The binder covers a patch on a carboxymuconolactone decarboxylase family protein from Alphaproteobacteria, where a loop rich in arginine and glycine lies beside helices bearing aromatic, aliphatic and charged side chains. The binder itself is a helical miniprotein of 67 residues. All structures and outcomes here come from computation, and none has been checked in the laboratory.

Target sequence: MARYREITLAEMTPDQRRVHDLIVAGRRGRFGGPFQLLIRAPEICEHAAKLGEHLRWGTSLPDRLSELAIVTTAQFWRAQYEWYAHAPLAEKAGVPAAAIEAIRRGDTPSFELKDEALVYRVCTDLFKTRRLSDTTFNEAVTTLGETGLTEVIAIIGYYTLIGNILNVFRVAVPEGTTPPFPE

Starting binder: SDDDEVTAEFYEAVKKQAPAFYQYLEDRGVPLKKFFQALDEYLAENGDKVTPKQKALFNQQLAYRSI

Structure prediction before any mutation:
């Protein structure tokens, strides 16, 4: 059962309304999803909206690598709505469907492309060991550059924040949709 | 950009699969950049008239924009 009620425009404080309007005016074009929860802390909501907008549409990464990092992060946290939203985007961006399904199941995916295998390894090494080895770090810089590696790390951290919000408040996938993960 | 392409694809799906919402957009002259705001407003006013298949179409695109 969800642990939140949606806050209507009429119920918003002036600060909440200001942040709501900023989000609607931005690249998202609408207010919803995790921002319905984050709006309870409007300054946090504002910074998260701006950072997330950059991570979605302003990085040096091809969408294929960004979306791979997002879905890998969503699976680690078993964030139902985060996966629901991004798995179709990952496939559209060119992540192999078999790899996406393997990630969803918690299995190790196979990648033919070295950049995909690297991004997946950066994600899973951070989650499993809280570090990158010198070998993985050096390969990441060679493959992505320092800027690209920084952007991948920021995506992992941002979507961990979003996944935690979604999980704590028990945001569900839409009615009639099969949840991607067990409870 | 990729955002423009996705919006155009969704707009064409709306023409075919959600004619009432398509008509709502046309009646109001909604520009493409306000498409998802208009969808939220339409659902708030007319959600009881939206079929399950149309809800699935809309929910996928709204989630894309939200997270």
């Amino acid at each position: 059962m969800a642990r939140y009620r949606e806050i209507t425009l009429a119920e918003m404080t002036p600060d909440q309304r200001r942040v709501h309007d900023l989000i609607v005016a931005g690249r998202r074009g609408r207010f919803g999803g995790p921002f319905q929860l984050l709006i309870r802390a409007p300054e946090i909501c504002e910074h998260a909206a701006k950072l997330g907008e950059h991570l979605r549409w302003g990085t040096s990464l091809p969408d294929r690598l960004s979306e791979l990092a997002i879905v890998t992060t969503a699976q680690f946290w078993r964030a139902q709505y985060e996966w629901y939203a991004h798995a179709p985007l990952a496939e559209k961006a060119g992540v192999p469907a078999a790899a996406i399904e393997a990630i969803r199941r918690g299995d190790t995916p196979s990648f033919e492309l070295k950049d995909e295998a690297l991004v997946y390894r950066v994600c899973t090494d951070l989650f499993k060991t809280r570090r990158l080895s010198d070998t993985t770090f050096n390969e990441a810089v060679t493959t992505l550059g320092e800027t690209g590696l920084t952007e991948v790390i920021a995506i992992i951290g941002y979507y961990t924040l979003i996944g935690n919000i979604l999980n704590v408040f028990r945001v569900a996938v839409p009615e009639g949709t099969t949840p991607p993960f067990p409870e | 950009s990729d955002d423009d392409e996705v919006t155009a694809e969704f707009y064409e799906a709306v023409k075919k699969q959600a004619p009432a919402f398509y008509q709502y957009l046309e009646d109001r002259g909604v520009p493409l950049k306000k498409f998802f705001q208009a969808l939220d407003e339409y659902l708030a006013e007319n959600g009881d008239k939206v079929t399950p298949k149309q809800k699935a179409l809309f929910n996928q695109q709204l989630a894309y924009r939200s997270i």

Each design is built on the best so far, the incumbent, and compared with it. Replacements are always in the binder.

The first design changes Leu62 to Lys and Ile67 to His. Leu62 rests against target Arg30 and hydrogen-bonds to it through the backbone. Ile67, the C-terminal residue, sits in a pocket of target Pro34, Tyr81, Glu82, His86 and Ile162. The pair is predicted to be very damaging. No reliable complex emerges, perhaps because lysine brings positive charge to Arg30 and histidine fits the pocket poorly.

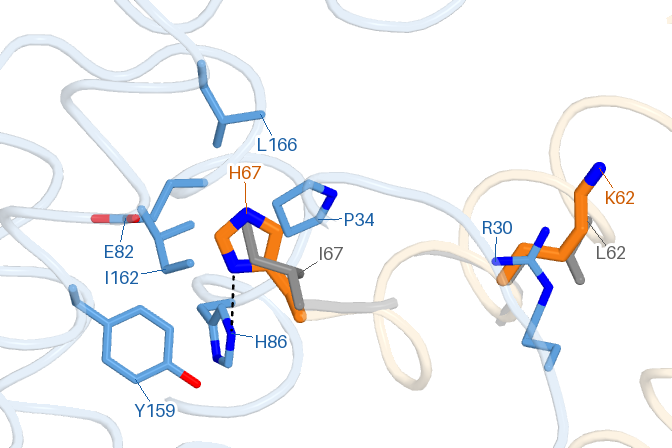
Leu62 to Lys and Ile67 to His, with old side chains gray, new ones orange, and target residues including Arg30, Pro34 and His86 blue. Each close-up shows one of several predicted models, with close polar atoms joined by dashes; a bond that most other predictions lack is treated as absent in the text.

The next design changes Arg65 to Tyr and Ser66 to Thr, in helix 4. Arg65 hydrogen-bonds to the backbone of target Arg27 and lies against Arg28 and Arg30, while Ser66 hydrogen-bonds to Arg30. A much weaker binder is expected. Its placement is uncertain, but both side chains may be awkward shapes for this loop.

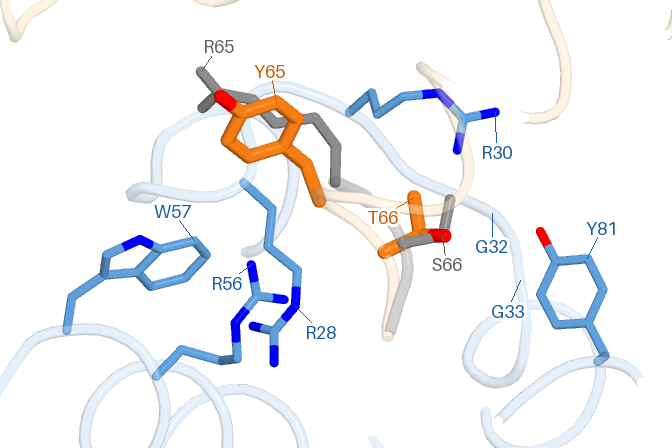
Arg65 to Tyr and Ser66 to Thr, with target Arg28, Arg30 and Gly32.

Arg65 to Leu and Ile67 to Leu alter the residues facing the target's arginine loop and its pocket, respectively. Together they are predicted to be severely damaging, and no dependable binding mode appears. Leucine lacks arginine's hydrogen-bonding groups and branches differently from isoleucine, and either could matter.

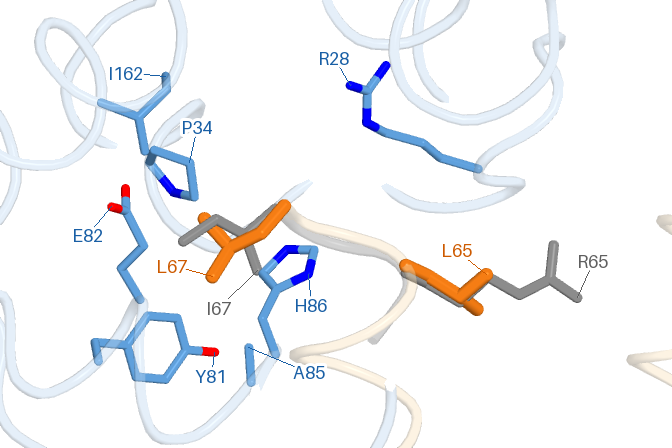
Arg65 to Leu and Ile67 to Leu, with target Arg28, Pro34 and Tyr81.

Ala63 to Tyr changes a helix 4 residue nestled against target Tyr81, Tyr84 and Ala85, and comes with Ile67 to Lys in the pocket. This design is expected to be a far weaker binder. It cannot be placed with confidence, plausibly because tyrosine lacks room or a charge is costly to bury.

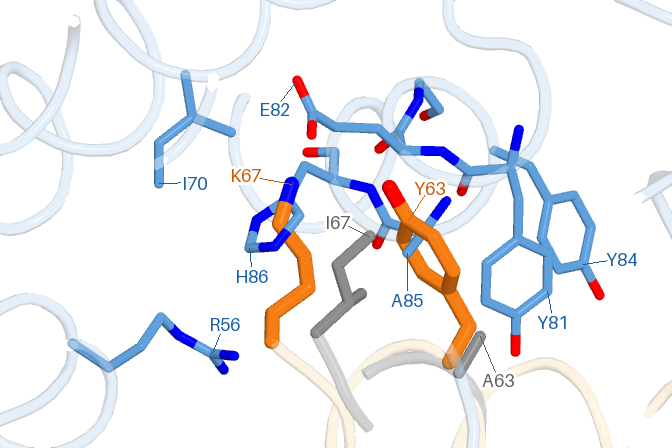
Ala63 to Tyr and Ile67 to Lys, overlaid on the incumbent's pose, with target Tyr81, Tyr84 and Ala85.

Another design changes Leu62 to Phe and Arg65 to Ala, both neighbors of target Arg30. The combination is predicted to be damaging. Phe62 still leans on Arg30 but lacks the backbone hydrogen bond, and Ala65 only grazes the loop, which suggests a looser hold there.

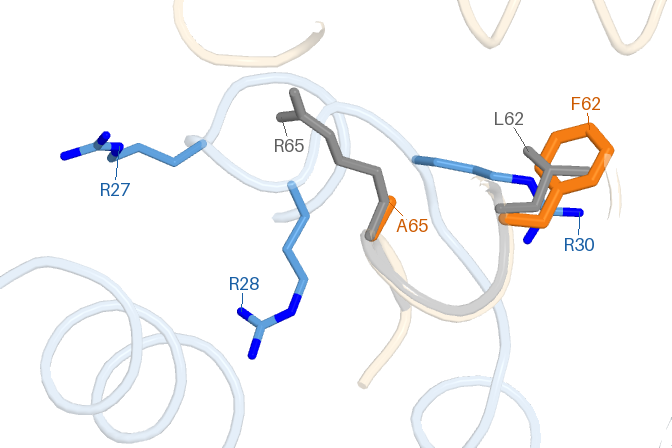
Leu62 to Phe and Arg65 to Ala, with target Arg27, Arg28 and Arg30.

Tyr64 to Met is paired with Ile67 to Val in the pocket. Tyr64, in helix 4, touches target Leu89 and makes a backbone hydrogen bond to Arg56. The result is expected to be a much stronger binder and becomes the incumbent. Met64 keeps those contacts and adds target Ala85. Val67 also reaches Ala85, while giving up Ile162 and the backbone bonds to Arg56 and His86. The slimmer side chains may settle more easily, though neither can be credited alone.

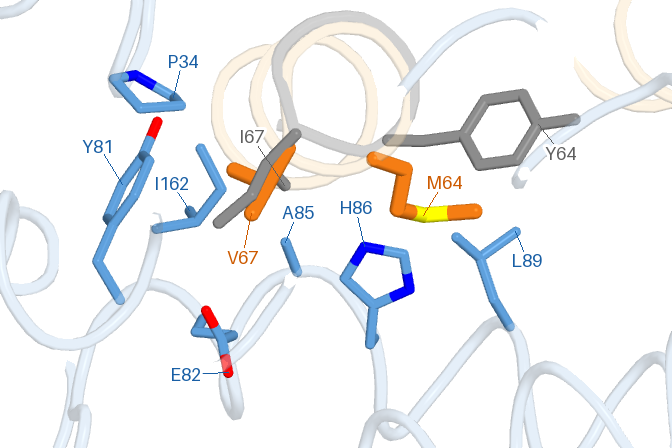
Tyr64 to Met and Ile67 to Val, with target Pro34, Ala85, His86 and Leu89.

On this background, Gln60 to Tyr accompanies Ser66 to Trp. Gln60, in helix 4, lies against target Tyr84 and hydrogen-bonds with it through both backbone and side chain, while Ser66 bonds to target Arg30. The predicted effect is very damaging. No trustworthy complex results, and tryptophan may simply be too large to fit beside the loop.

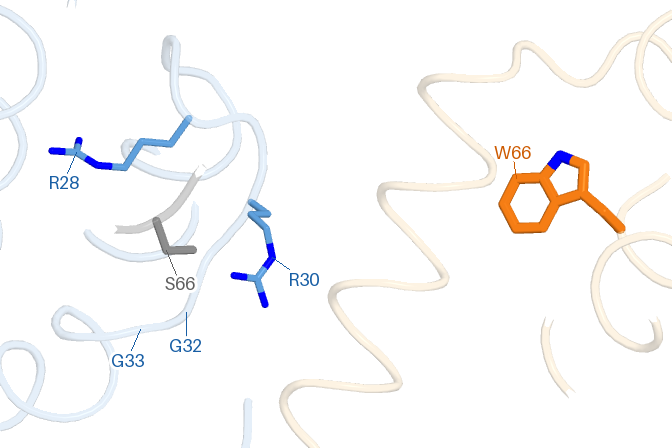
Ser66 to Trp, overlaid on the incumbent's pose, with target Arg30, Gly32 and Gly33.

Asp3 to Gln comes with Ser66 to Phe, again beside target Arg30. Asp3, in helix 1, forms a salt bridge with target Arg27 and a hydrogen bond with Trp57. Binding is expected to be far weaker. Gln3 finds no lasting partner, and Phe66 spreads over target Arg30 to Gly33 without serine's hydrogen bond. Binder Leu62 also loses its bond to Arg30, so the ring may be displacing its neighbors.

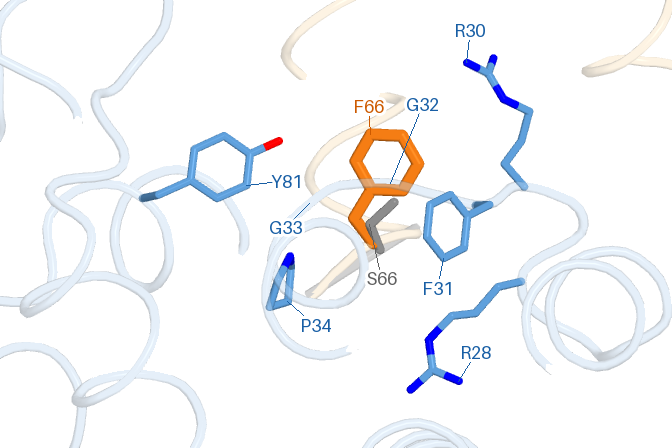
Ser66 to Phe, with target Arg30, Phe31, Gly32 and Gly33.

In helix 3, a design changes Phe35 to Ile and Phe36 to Tyr. Phe35 has no persistent target contact, whereas Phe36 rests on target Arg30. The pair is predicted to be advantageous and is carried forward. Ile35 stays off the target and Tyr36 stays on Arg30, so local contacts do not explain the gain. Helix 1 may shift, since binder Glu5 now forms a salt bridge with target Lys92, and binder Val6 meets target Leu89 and Lys92.

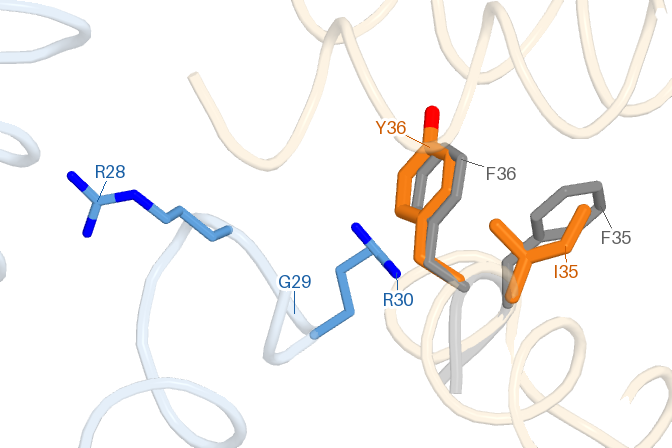
Phe35 to Ile and Phe36 to Tyr, with target Arg28, Gly29 and Arg30.

Gln60 to Phe and Arg65 to Ala replace side chains that hydrogen-bond to the target backbone, the former at Tyr84 and the latter at Arg27 and Arg28. This design is expected to be a weaker binder. Phe60 touches target Tyr84 and Pro88, and Ala65 touches Arg30, but such packing apparently does not repay the lost side-chain bonds.

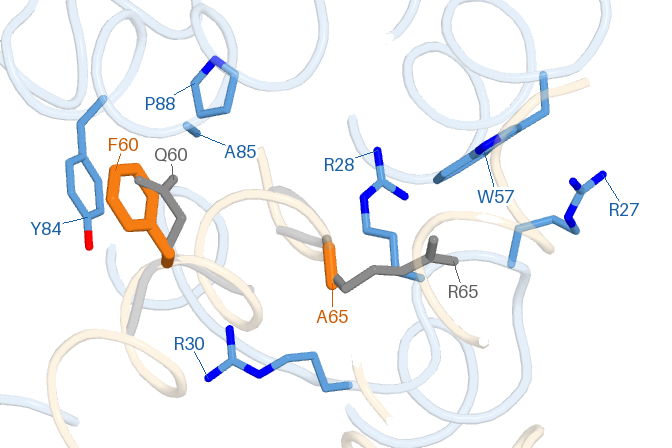
Gln60 to Phe and Arg65 to Ala, with target Arg27, Arg28, Tyr84 and Pro88.

Ser1 to His alters a terminal residue with no regular partner, while Leu62 to Asp alters one lying on target Arg30. The replacements are predicted to be highly damaging. His1 only brushes target Asp63. Asp62 gains a salt bridge with Arg30, yet its backbone bond to that arginine disappears, as does the bond from binder Ser66. The new charge pair may disturb a better arrangement.

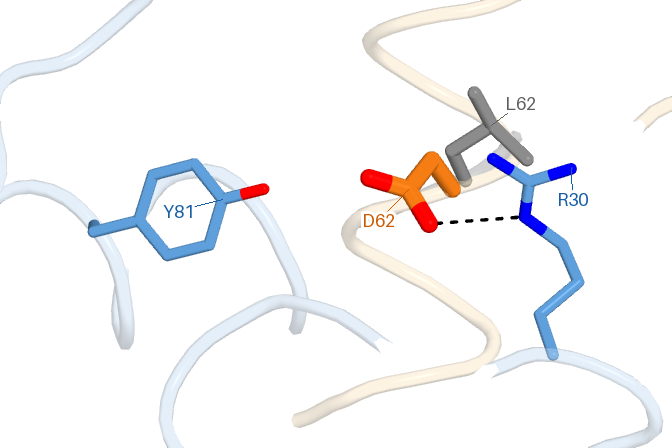
Leu62 to Asp, with target Arg30 and Tyr81.

Leu62 to Val, at target Arg30, is next combined with Met64 to Tyr, where methionine touches target Ala85 and Leu89. The expectation is a much weaker binder. Val62 keeps contact with Arg30 but loses the backbone bond, while Tyr64 adds target Pro88. Valine's β-branching may suit the middle of this helix poorly, and the restored tyrosine may undo part of the earlier gain.

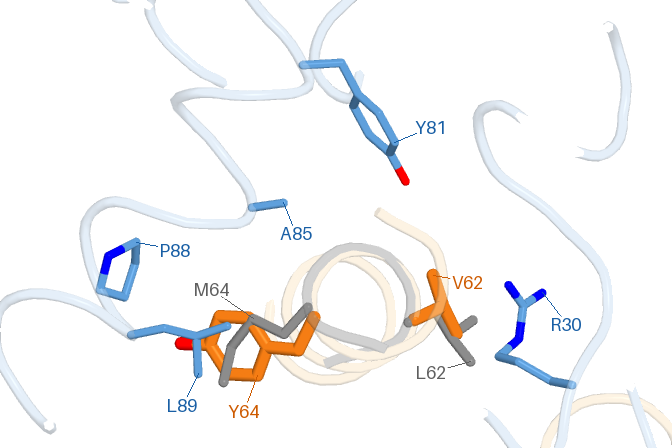
Leu62 to Val and Met64 to Tyr, with target Arg30, Ala85, Pro88 and Leu89.

Ser1 to Asp, at the free terminus, comes with Asp40 to Asn in helix 3, where aspartate forms a salt bridge with target Arg30. This pairing is predicted to be damaging. Asn40 hydrogen-bonds to Arg30, and Asp1 forms a salt bridge with target Arg27. The charge at position 40 is probably worth more than one at the chain's tip.

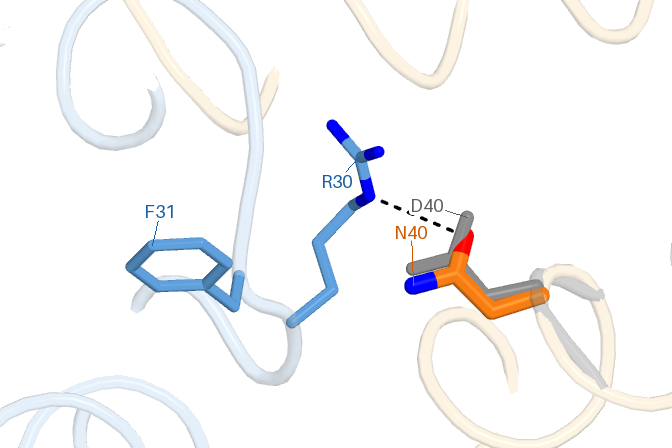
Asp40 to Asn, with target Arg30 and Phe31.

In helix 1, a design changes Asp2 to Val and Asp3 to Ser. Asp2 sits near the like-charged target Asp63, and Asp3 engages target Arg27 and Trp57. It is expected to be a stronger binder and takes over as incumbent. Val2 lies against target Asp63, Lys92 and Ala93, with a backbone hydrogen bond to Asp63. Ser3 keeps a hydrogen bond to Trp57. Relieved repulsion and added packing likely outweigh the losses, which include the Arg27 salt bridge and the recent contacts of binder Glu5 and Val6.

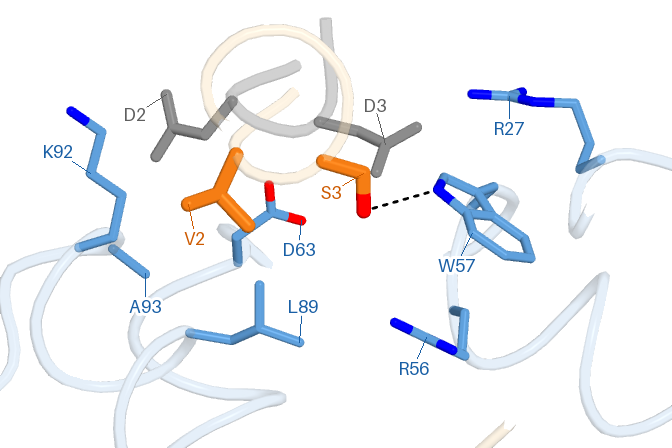
Asp2 to Val and Asp3 to Ser, with target Trp57, Asp63, Lys92 and Ala93.

Val2 to Arg revisits that patch around target Asp63, alongside Tyr36 to Asn at target Arg30. The prediction is a weaker binder. Arg2 touches Asp63 without a salt bridge and hydrogen-bonds to the backbone of target Lys92, while Asn36 still meets Arg30. Losing valine's packing or the aromatic ring could be responsible.

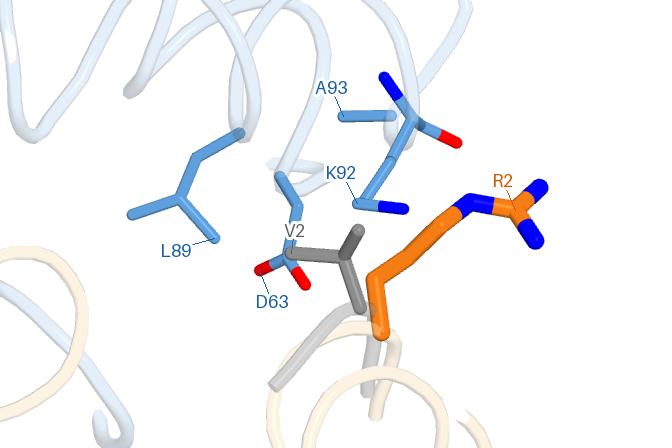
Val2 to Arg, with target Asp63, Lys92 and Ala93.

Gln37 to Ser is joined by Ser66 to Phe. Gln37, in helix 3, touches target Val24 and shares a backbone hydrogen bond with Gly29, while Ser66 contacts target Arg30 and Gly32. These replacements are predicted to be very damaging. Ser37 hardly reaches the loop. Phe66 covers more of the target, but binder Leu62 and Arg65 again lose loop contacts, which points to crowding.

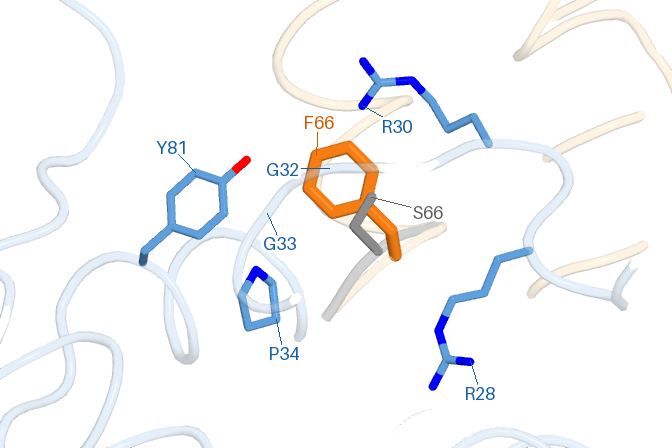
Ser66 to Phe, with target Arg30, Gly32, Gly33 and Tyr81.

Gln60 to Met, against target Tyr84, is tried with Val67 to Tyr, in the pocket by target Pro34 and His86. The design is expected to be a weaker binder. Met60 adds target Pro88 but lacks glutamine's side-chain hydrogen bond. Tyr67 reaches target Gly33 and Leu166 and stops packing against Glu82 and His86, so the ring seems to be accommodated in a different, perhaps poorer, orientation.

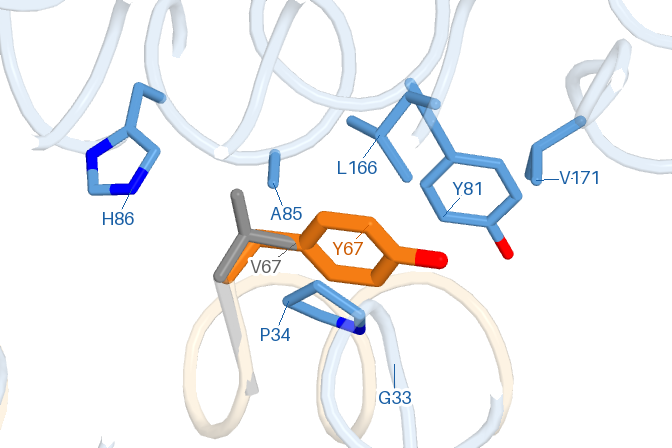
Val67 to Tyr, with target Gly33, Pro34, His86 and Leu166.

The best design overall carries Asp2 to Val, Asp3 to Ser, Phe35 to Ile, Phe36 to Tyr, Tyr64 to Met and Ile67 to Val. Its interface is modelled with confidence, and it is expected to be a far stronger binder than the start.

Final binder: SVSDEVTAEFYEAVKKQAPAFYQYLEDRGVPLKKIYQALDEYLAENGDKVTPKQKALFNQQLAMRSV

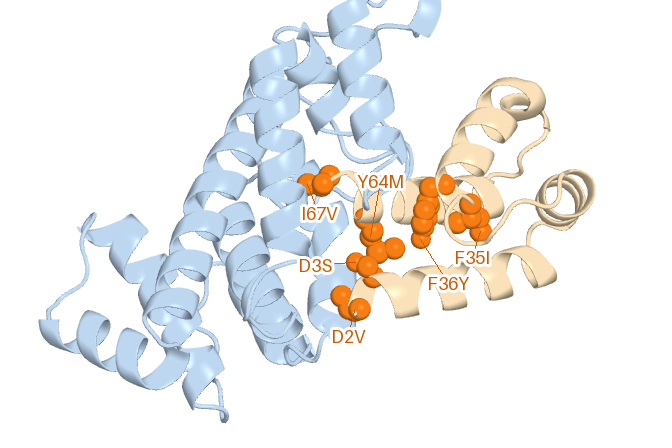
The final complex, with the target pale blue, the binder pale orange and side chains that differ from the start as orange spheres.

The predictions favor a binder that surrounds target Arg30 and its loop with an aromatic ring at position 36, glutamine at 37, a carboxylate at 40, leucine at 62, arginine at 65 and a small serine at 66. Against the target helix spanning Tyr81 to Leu89, they favor hydrogen-bonding Gln60, small Ala63, flexible Met64 and a compact Val67 in the pocket. Near target Asp63 and Trp57, they prefer a nonpolar residue at 2 and a small polar one at 3 to a pair of aspartates.

They disfavor bulk at 66, large or charged residues at 67, charge at 62, and trading hydrogen bonds to the target backbone for extra packing. Because replacements always come in pairs here, each single-position preference remains an inference.